# Substitutions in a minibinder against dihydrofolate reductase

Target: dihydrofolate reductase, MKQHRNVVLFIAASLDGYIATKDDSLEWLFQVDGEGDNGFAAFYETVDTVLMGKRTYDWIMEQGMQEFPYKNKQSYVFTRSSVTDMDNVKFVSDDVSDFIQHLKHGEGKDVWIVGGGELLHTFLQEKLLDELILTVAPTILGNGIPLFKKGDYQLDLFLKKTKRFNQFVELHYEVKR

Starting binder: MISEENKKRFREAYEEYQKAKKELEKYEKDDDGDDGEDEEEVKKRIAKLRRKLFYFDSLFAQL

The two are predicted to dock like this:
Amino acid sequence: MKQHRNVVLFIAASLDGYIATKDDSLEWLFQVDGEGDNGFAAFYETVDTVLMGKRTYDWIMEQGMQEFPYKNKQSYVFTRSSVTDMDNVKFVSDDVSDFIQHLKHGEGKDVWIVGGGELLHTFLQEKLLDELILTVAPTILGNGIPLFKKGDYQLDLFLKKTKRFNQFVELHYEVKR
Amino acid sequence: MISEENKKRFREAYEEYQKAKKELEKYEKDDDGDDGEDEEEVKKRIAKLRRKLFYFDSLFAQL
């Protein structure tokens, strides 16, 4: 009776596993030729729920946008602060692992973890991630902000499929149990 | 932390994306049958803007 709501990481990184340079530059991504939206719209239709940390949420809200970018999805924001929920945004102070296990056993589409890095690290350590869709840019950065922080965890992967978007390669992995 | 330059780039890309989506809505309401090149160019622009907005997910992951 296992519900097939998967927690999915969908993100771009350098070939050597960085998401940004130390000085927060994304030029290495903007300079690369892609194709269309590199599959974002198709991916976005596979999820109904978005997960993020409070710092990520706060940053998004500070940009002065007319509407929340994920307004057509259920968003959960992990925080220890007391914050009033909004239409499609719920603030969660529960234990992350307990909340996610409950979420996975419900009905629905898949769940996208957007970030930030501390939340993703928790998901890696607690074995909460089910799938990884990594869009690899053709760049070796040598240093920077790692996609995967160092820790005492190992996730073994099955390759489900690959796609090419011009100079990008998308790798779709399932996390082994 | 996310730089002021990246904040500006994100806001600009998002504004352009919203404008392009509104422009596409006008083509979908127009039933004159000559929407090939103009509508297709708007769709291509929207897709490229989506890709650029998605690159900012790398910045979110560092937060």
């Amino acid at each position: 009776m296992k519900q097939h709501r998967n927690v999915v990481l969908f993100i771009a990184a350098s070939l050597d596993g960085y998401i940004a340079t130390k000085d927060d530059s994304l030029e290495w991504l903007f300079q690369v030729d892609g194709e269309g939206d590199n599959g974002f719209a198709a991916f976005y239709e596979t999820v109904d729920t978005v997960l993020m940390g409070k710092r990520t949420y706060d940053w998004i809200m500070e940009q002065g946008m007319q509407e929340f970018p994920y307004k057509n999805k259920q968003s959960y924001v992990f925080t220890r602060s007391s914050v009033t929920d909004m239409d499609n945004v719920k603030f969660v102070s529960d234990d992350v692992s307990d909340f996610i296990q409950h979420l996975k056993h419900g009905e629905g589409k898949d769940v996208w973890i957007v970030g930030g890095g501390e939340l993703l690290h928790t998901f890696l350590q607690e074995k909460l991630l089910d799938e990884l869709i990594l869009t690899v840019a053709p760049t070796i950065l040598g240093n920077g902000i790692p996609l995967f922080k160092k820790g005492d965890y190992q996730l073994d992967l099955f390759l489900k499929k690959t796609k090419r978007f011009n100079q990008f390669v998308e790798l779709h992995y399932e996390v082994k149990r | 932390m996310i730089s002021e330059e990246n904040k500006k780039r994100f806001r600009e890309a998002y504004e352009e994306y919203q404008k392009a989506k509104k422009e596409l809505e006008k083509y979908e309401k127009d039933d004159d049958g000559d929407d090939g090149e103009d509508e297709e160019e708007v769709k291509k622009r929207i897709a490229k803007l989506r890709r650029k907005l998605f690159y900012f997910d790398s910045l979110f992951a560092q937060l």

Structures and outcomes alike are computed: a model scores predicted interfaces, nothing has been measured, and whether any of these designs really binds is unknown.

## Step 1: K7W, Y55L

The starting design is the first running best, and this step makes two substitutions in it. In the binder's helix 1, K7 packs on the target's W59. In helix 2, Y55 lies against the target's L29, F30 and F168. Against the target, the K7W, Y55L variant is predicted to perform worse than the running best. W7 keeps W59 and adds Q63, and L55 keeps all three neighbours, but the binder's I2 loses W59 and its F10 loses Q63. Perhaps the bulky tryptophan crowds them. The starting design stays in place.

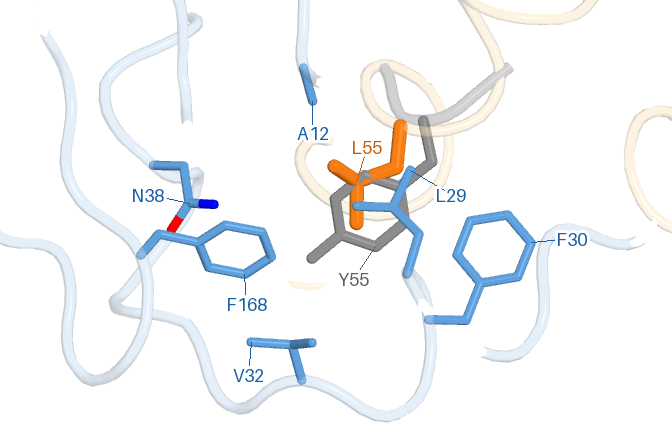
Close-up of Y55L, with the old side chain gray, the new one orange, and the target's A12, L29, F30, V32, N38 and F168 blue. The close-ups each come from a single predicted structure, whose polar contacts are dashed; the text goes by what most predictions agree on, which may be fewer bonds.

## Step 2: K7L, F10E, S58W

K7 again starts out against the target's W59. F10, also in helix 1, packs on W59, Q63 and M65. In helix 2, the S58 side chain hydrogen-bonds to the backbone of the target's A12 and touches I19. K7L, F10E and S58W together in the binder: likely a far poorer binder than the running best. The model gives no reliable pose, so there are no new contacts to read. An acid at 10 probably suits the largely nonpolar W59 and M65 badly, but its share of the loss is unknown. The running best is unchanged.

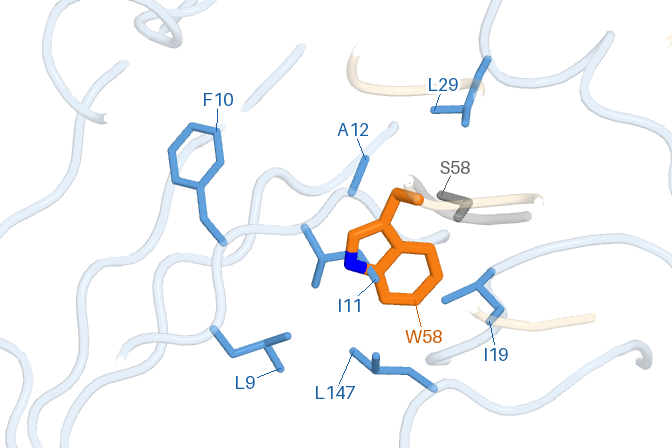
Close-up of S58W, laid onto the earlier design's pose, with the target's F10, I11, A12, I19 and L29 among the residues drawn.

## Step 3: S3R, R9A, F60M

S3, in the loop before helix 1, makes a backbone hydrogen bond to the target's D24. R9 in helix 1 forms a salt bridge with E27 and packs on F30. F60 in helix 2 packs on T56, W59, I60 and V114. The S3R, R9A, F60M variant is predicted to bind less strongly. R3 gains a salt bridge with the target's D23, A9 has no steady contact, and M60 keeps all but V114. Losing the charge pair with E27 may outweigh the new one at D23. The starting design still leads.

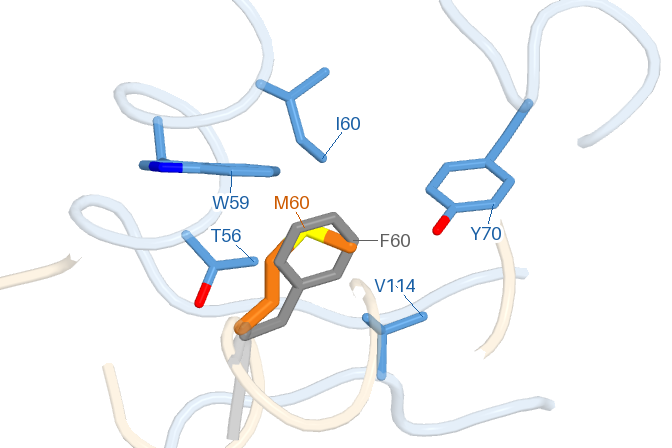
Close-up of F60M, with the target's T56, W59, I60, Y70 and V114.

## Step 4: S3F, L59V, L63V

S3 contributes its backbone bond to the target's D24. L59 in helix 2 packs on L26. L63, in the loop at the chain's end, packs on R55, T56 and W59 and makes a backbone hydrogen bond to R55. What happens to binding with S3F, L59V and L63V is that it goes down, by a large predicted margin. Again no pose can be trusted, so contacts cannot explain the result. Valine is smaller than leucine and may cover less of the target at 59 and 63. The running best stays as it was.

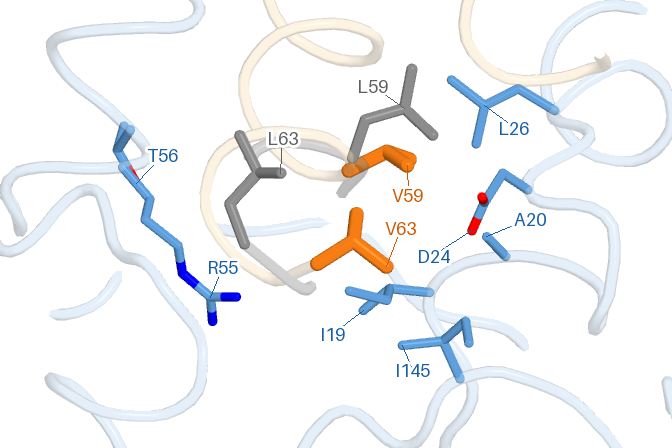
Close-up of L63V and L59V, with the target's I19, A20, D24, L26, R55, T56 and I145.

## Step 5: F10Y

This single substitution sits in helix 1, where F10 packs on the target's W59, Q63 and M65. Carrying F10Y, the binder is predicted to be a stronger binder than the running best. Y10 keeps all three contacts. Elsewhere, S3 now packs on the target's D24 and R50 on its F40. Tyrosine keeps the aromatic ring, and its hydroxyl may be at ease near polar Q63, though no new hydrogen bond is modelled there. F10Y is carried forward as the new running best.

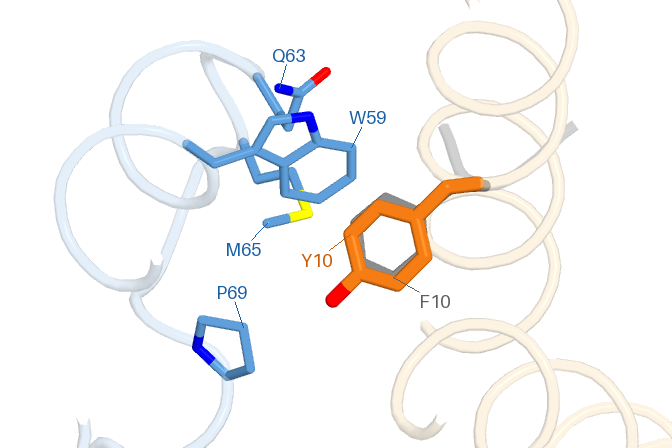
Close-up of F10Y, with the target's W59, Q63, M65 and P69.

## Step 6: R51Q, Q62W

Both positions are in helix 2. R51 packs on the target's G34, D37 and N38, and its side chain hydrogen-bonds to the backbone of G36. Q62 hydrogen-bonds to D24. Against the target, the R51Q, Q62W variant is predicted to perform far worse than the running best. Q51 keeps D37 and N38 and bonds to N38, but loses G34 and G36. W62 packs on I19 and I145 instead of bonding to D24. Trading a polar partner for a bulky ring may be costly, though the two changes cannot be separated. The F10Y design remains the running best.

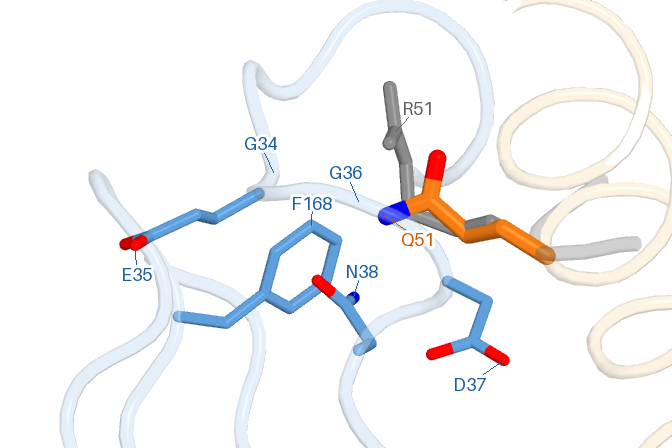
Close-up of R51Q, with the target's G34, E35, G36, D37, N38 and F168.

## Step 7: R9W, R51K, L59Y

In the running best, R9 pairs with the target's E27 and packs on F30, R51 holds the G34 to N38 stretch, and L59 packs on L26. R9W, R51K and L59Y in the binder: likely a poorer binder than the running best. W9 still touches E27 and F30, but without the salt bridge. K51 keeps D37 and N38 and loses the bond to G36. Y59 gains a hydrogen bond to D24 and a contact with W59. The lost charge pair at E27 may count for more than these gains. None of the three is kept.

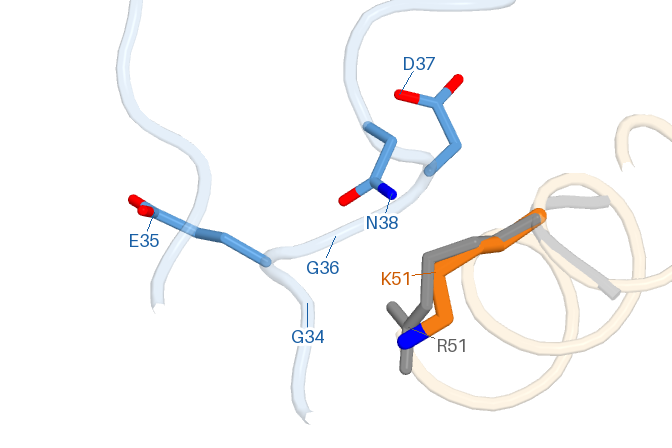
Close-up of R51K, with the target's G34, E35, G36, D37 and N38.

## Step 8: Q18E, F54E, D57N

Q18 in helix 1 hydrogen-bonds to the target's E67. In helix 2, F54 packs on the target's F10, I11, A12 and F40, while D57 only grazes Y70 and W112. The Q18E, F54E, D57N variant is predicted to bind far less strongly. E18 has no steady partner, and N57 moves onto W59. E54 keeps F40, meets W112 and hydrogen-bonds to Y70, but gives up F10, I11 and A12. A charged acid is likely a poor match for that nonpolar pocket. The running best is unchanged.

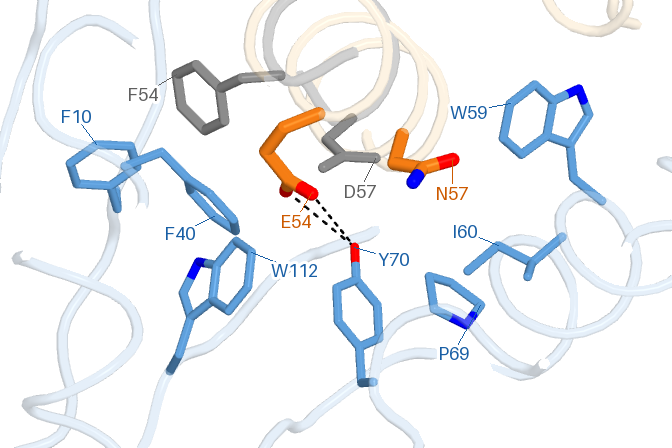
Close-up of F54E and D57N, with the target's F10, F40, W59, I60, P69, Y70 and W112.

## Step 9: Y55T

Y55, in helix 2, packs on the target's L29, F30 and F168, and here it changes alone. What happens to binding with Y55T is that it stays about level, by prediction. T55 keeps L29 and F30 and loses F168. Elsewhere, F60 gains a backbone hydrogen bond to the target's T56 while L63 loses its own to R55. Threonine's small nonpolar part may be enough for this spot. Y55T is not carried forward.

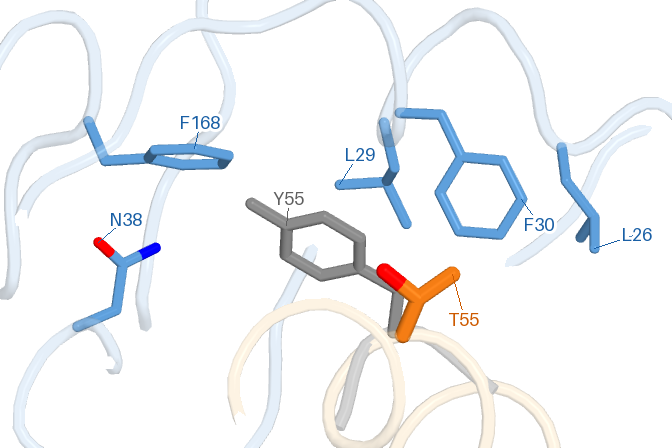
Close-up of Y55T, with the target's L26, L29, F30, N38 and F168.

## Step 10: K7S, D57G, S58F

K7 packs on the target's W59 and D57 grazes Y70 and W112. S58 packs on I11, and its side chain hydrogen-bonds to the backbone of A12. Carrying K7S, D57G and S58F, the binder is predicted to be a weaker binder than the running best. S7 hydrogen-bonds to W59, G57 has no steady contact, and F58 packs on I11, A12 and L29. Phenylalanine's side chain cannot replace the lost hydrogen bond to A12, which may be part of the cost. The F10Y design still leads.

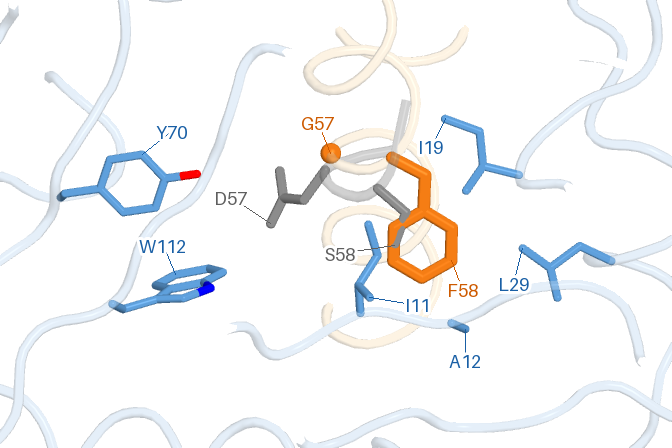
Close-up of S58F and D57G, with the target's I11, A12, I19, L29, Y70 and W112.

## Step 11: K7L, K48N, F60Q

K7 packs on the target's W59, K48 in helix 2 only brushes G36, and F60 packs on T56, W59, I60 and V114. Against the target, the K7L, K48N, F60Q variant is predicted to perform far worse than the running best. L7 and N48 keep their contacts. Q60 loses V114 but gains a backbone hydrogen bond to T56. A polar side chain among W59 and I60 is a plausible weak point, though not an isolated one. The running best stays.

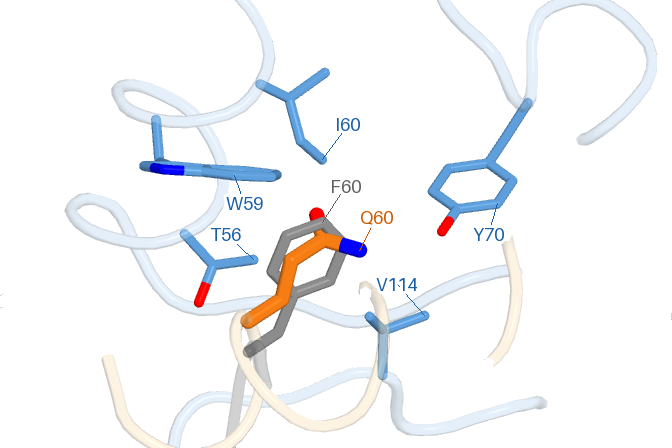
Close-up of F60Q, with the target's T56, W59, I60, Y70 and V114.

## Step 12: I2V, F54E

I2, in the opening loop, packs on the target's W59, and F54 fills the space beside the target's F10, I11, A12 and F40. I2V and F54E in the binder: likely a far poorer binder than the running best. V2 still reaches W59, whereas E54 keeps only F40. As in step 8, an acid facing nonpolar residues is the likelier problem, although F54E has not been tried alone. Neither substitution is kept.

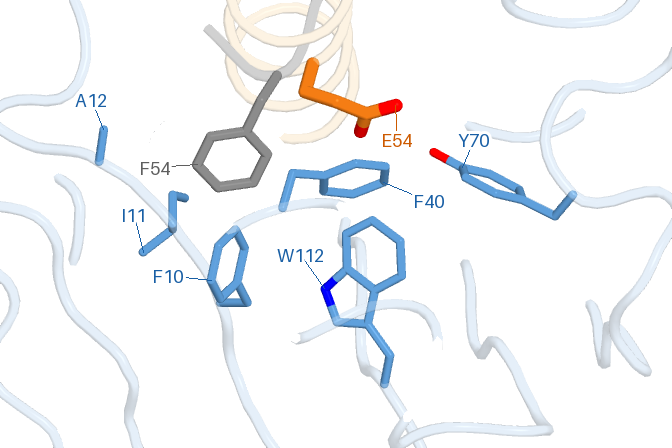
Close-up of F54E, with the target's F10, I11, A12, F40, Y70 and W112.

## Step 13: Y55F, F60L

Y55 packs on the target's L29, F30 and F168, and F60 on T56, W59, I60 and V114. The Y55F, F60L variant is predicted to bind more strongly. Both new side chains keep every one of those contacts, and the binder's F54 also reaches T135. F55 drops a hydroxyl that had no modelled polar partner, which may suit the nonpolar surroundings, but the contacts explain little of the gain. Both substitutions join F10Y in the new running best.

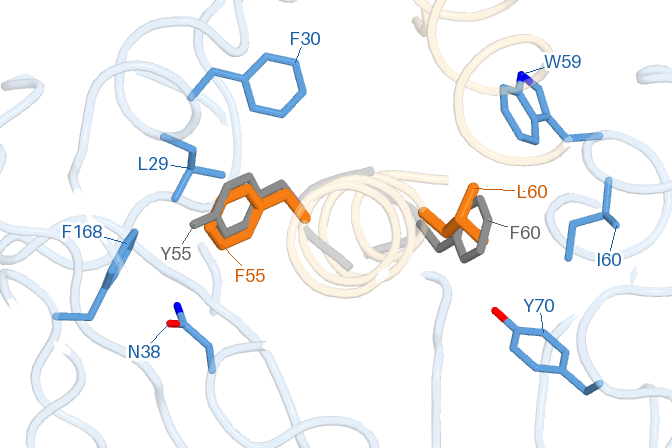
Close-up of F60L and Y55F, with the target's L29, F30, N38, W59, I60, Y70 and F168.

## Step 14: K7Q, Y14Q, Q18L

All three positions are in helix 1. K7 now packs on the target's W59 and Q63, Y14 on M65 and P69, and Q18 just brushes E67. What happens to binding with K7Q, Y14Q and Q18L is that it goes up, by prediction. Q7 keeps both contacts. Q14 gives up P69, but its side chain hydrogen-bonds to the backbone of Q66 and E67. L18 packs on Q66 and E67. The polar amide at 14 seems well suited to exposed backbone, though credit cannot be divided. All three are carried forward.

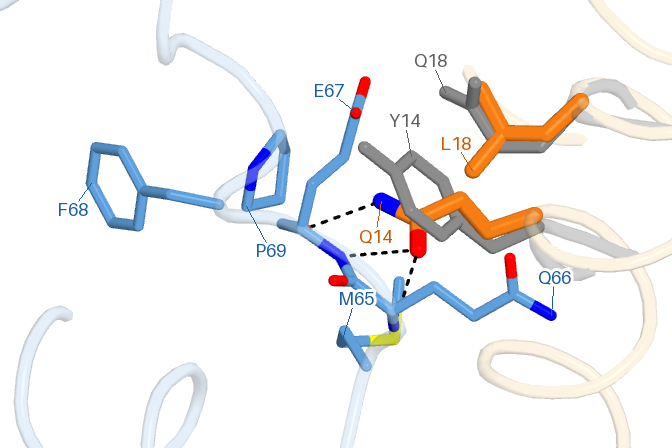
Close-up of Y14Q and Q18L, with the target's M65, Q66, E67, F68 and P69.

## Step 15: R9P

R9 keeps its salt bridge with the target's E27 in the running best, and it changes alone here. Carrying R9P, the binder is predicted to be a weaker binder than the running best. P9 has no steady contact, and S3 and N6 each lose a hydrogen bond to D24. Proline has no charge to offer E27 and fits poorly within a helix; either could be the cause. R9 stays.

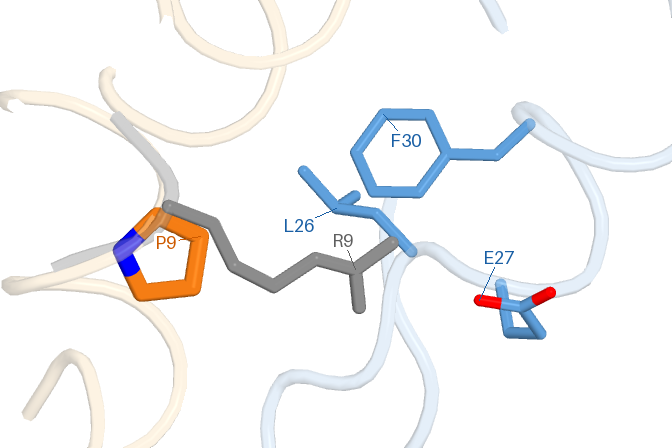
Close-up of R9P, with the target's L26, E27 and F30.

## Step 16: I2A, Q7H, L18E

I2 packs on the target's W59, Q7 on W59 and Q63, and L18 on Q66 and E67. Against the target, the I2A, Q7H, L18E variant is predicted to perform far worse than the running best. A2 merely brushes D24. H7 keeps its contacts and hydrogen-bonds to W59, while E18 swaps its packing for a salt bridge with K71. Alanine is probably too small to cover W59, but the three effects are tangled. The step 14 design remains the running best.

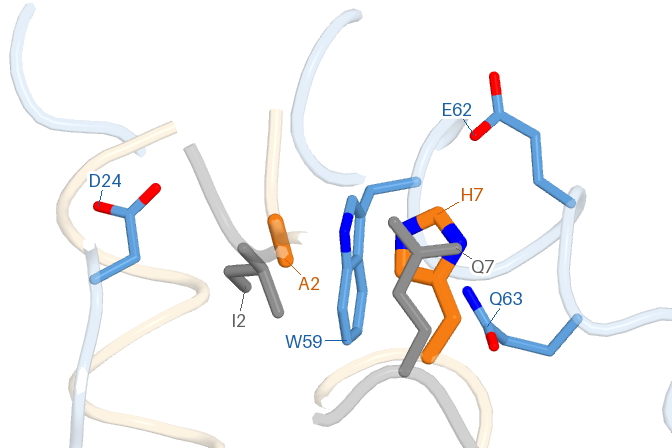
Close-up of Q7H and I2A, with the target's D24, W59, E62 and Q63.

## Step 17: E15K

E15, in helix 1, packs on the target's Q66. E15K in the binder: likely about on par with the running best. K15 still packs on Q66, while R11 loses its hydrogen bond to the backbone of Q63. Both side chains are long enough to lie against Q66, so the sign of the charge may matter little here. The substitution is not adopted.

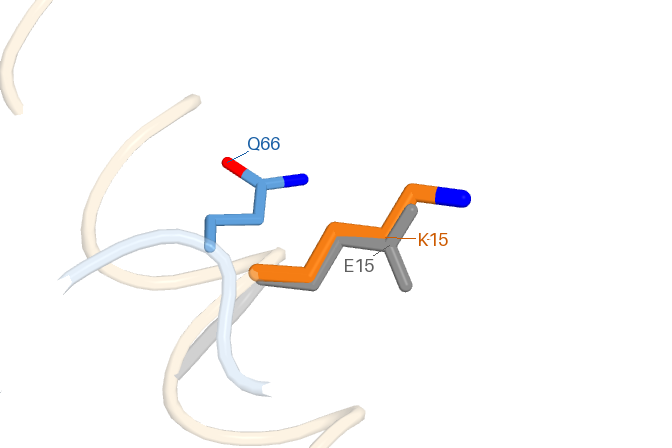
Close-up of E15K, with the target's Q66.

## Step 18: R50A, A61M

Both positions are in helix 2. R50 packs on the target's D37 and F40, and A61 makes a backbone-to-backbone hydrogen bond with G117. The R50A, A61M variant is predicted to bind about as strongly. A50 scarcely meets D37. M61 keeps the bond to G117 and spreads over I11, I19, V114, G115, G116 and L120. Added nonpolar contact at 61 may offset the loss at 50, but neither was tried alone. The running best is unchanged.

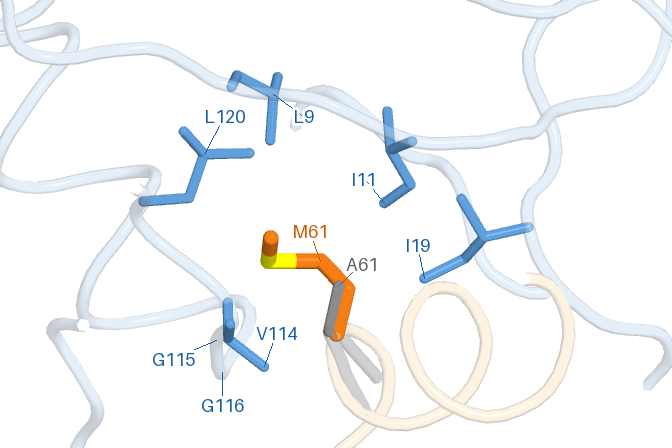
Close-up of A61M, with the target's L9, I11, I19, V114, G115, G116 and L120.

## Step 19: R51N

R51 packs on the target's G34, D37 and N38, and its side chain hydrogen-bonds to the backbone of G36. What happens to binding with R51N is that it stays roughly put, by prediction. N51 keeps D37 and N38 and hydrogen-bonds to N38, but loses G34 and G36. The new polar bond may make up for the old one. R51 is retained.

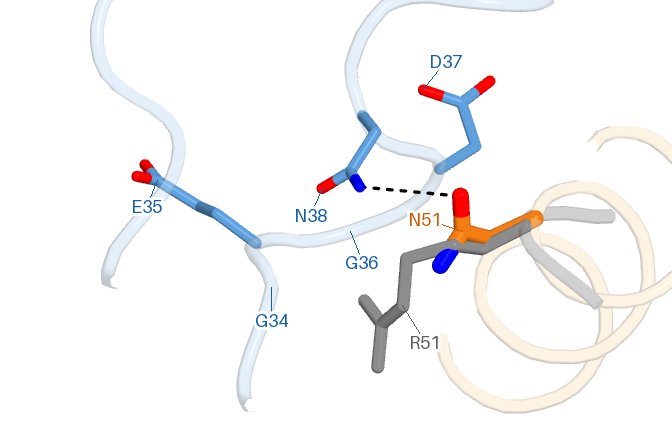
Close-up of R51N, with the target's G34, E35, G36, D37 and N38.

## The overall best

The best design is the one from step 14, with K7Q, F10Y, Y14Q, Q18L, Y55F and F60L. It is predicted to be a far better binder than the starting design.

Final binder: MISEENQKRYREAQEEYLKAKKELEKYEKDDDGDDGEDEEEVKKRIAKLRRKLFFFDSLLAQL

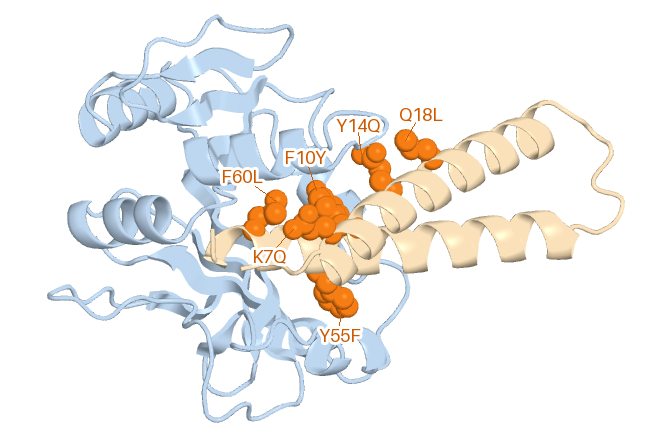
The whole final complex, with the target pale blue, the binder pale orange, and the side chains that differ from the start as orange spheres.

## What this target wants from a binder

The predictions favor a nonpolar stripe along helix 2. Position 54 should stay aromatic: both variants with an acid there fall far behind, though each carried other changes. Position 60 favors leucine over phenylalanine in a paired gain, while methionine and glutamine appear only in losing sets. Position 55 is more tolerant: phenylalanine was part of a gain, and threonine alone changes little.

On helix 1, position 10 favors tyrosine, the clearest single gain, against W59, Q63 and M65. Position 9 favors arginine, which pairs with E27; every replacement comes out worse, and proline does so alone. Glutamine at 7 and 14 and leucine at 18 are favored only as a set, and both variants with an acid at 18 do far worse in mixed company.

Near D24, the predictions favor keeping S3 and Q62, since bulky replacements appear only in losing combinations. S58, bonded to the backbone of A12, likewise has no successful aromatic replacement. Positions 15 and 51 look freer: lysine at 15 and asparagine at 51 each hold level alone. Above all, the predictions favor keeping acids away from the nonpolar pocket and holding on to the charge pair with E27.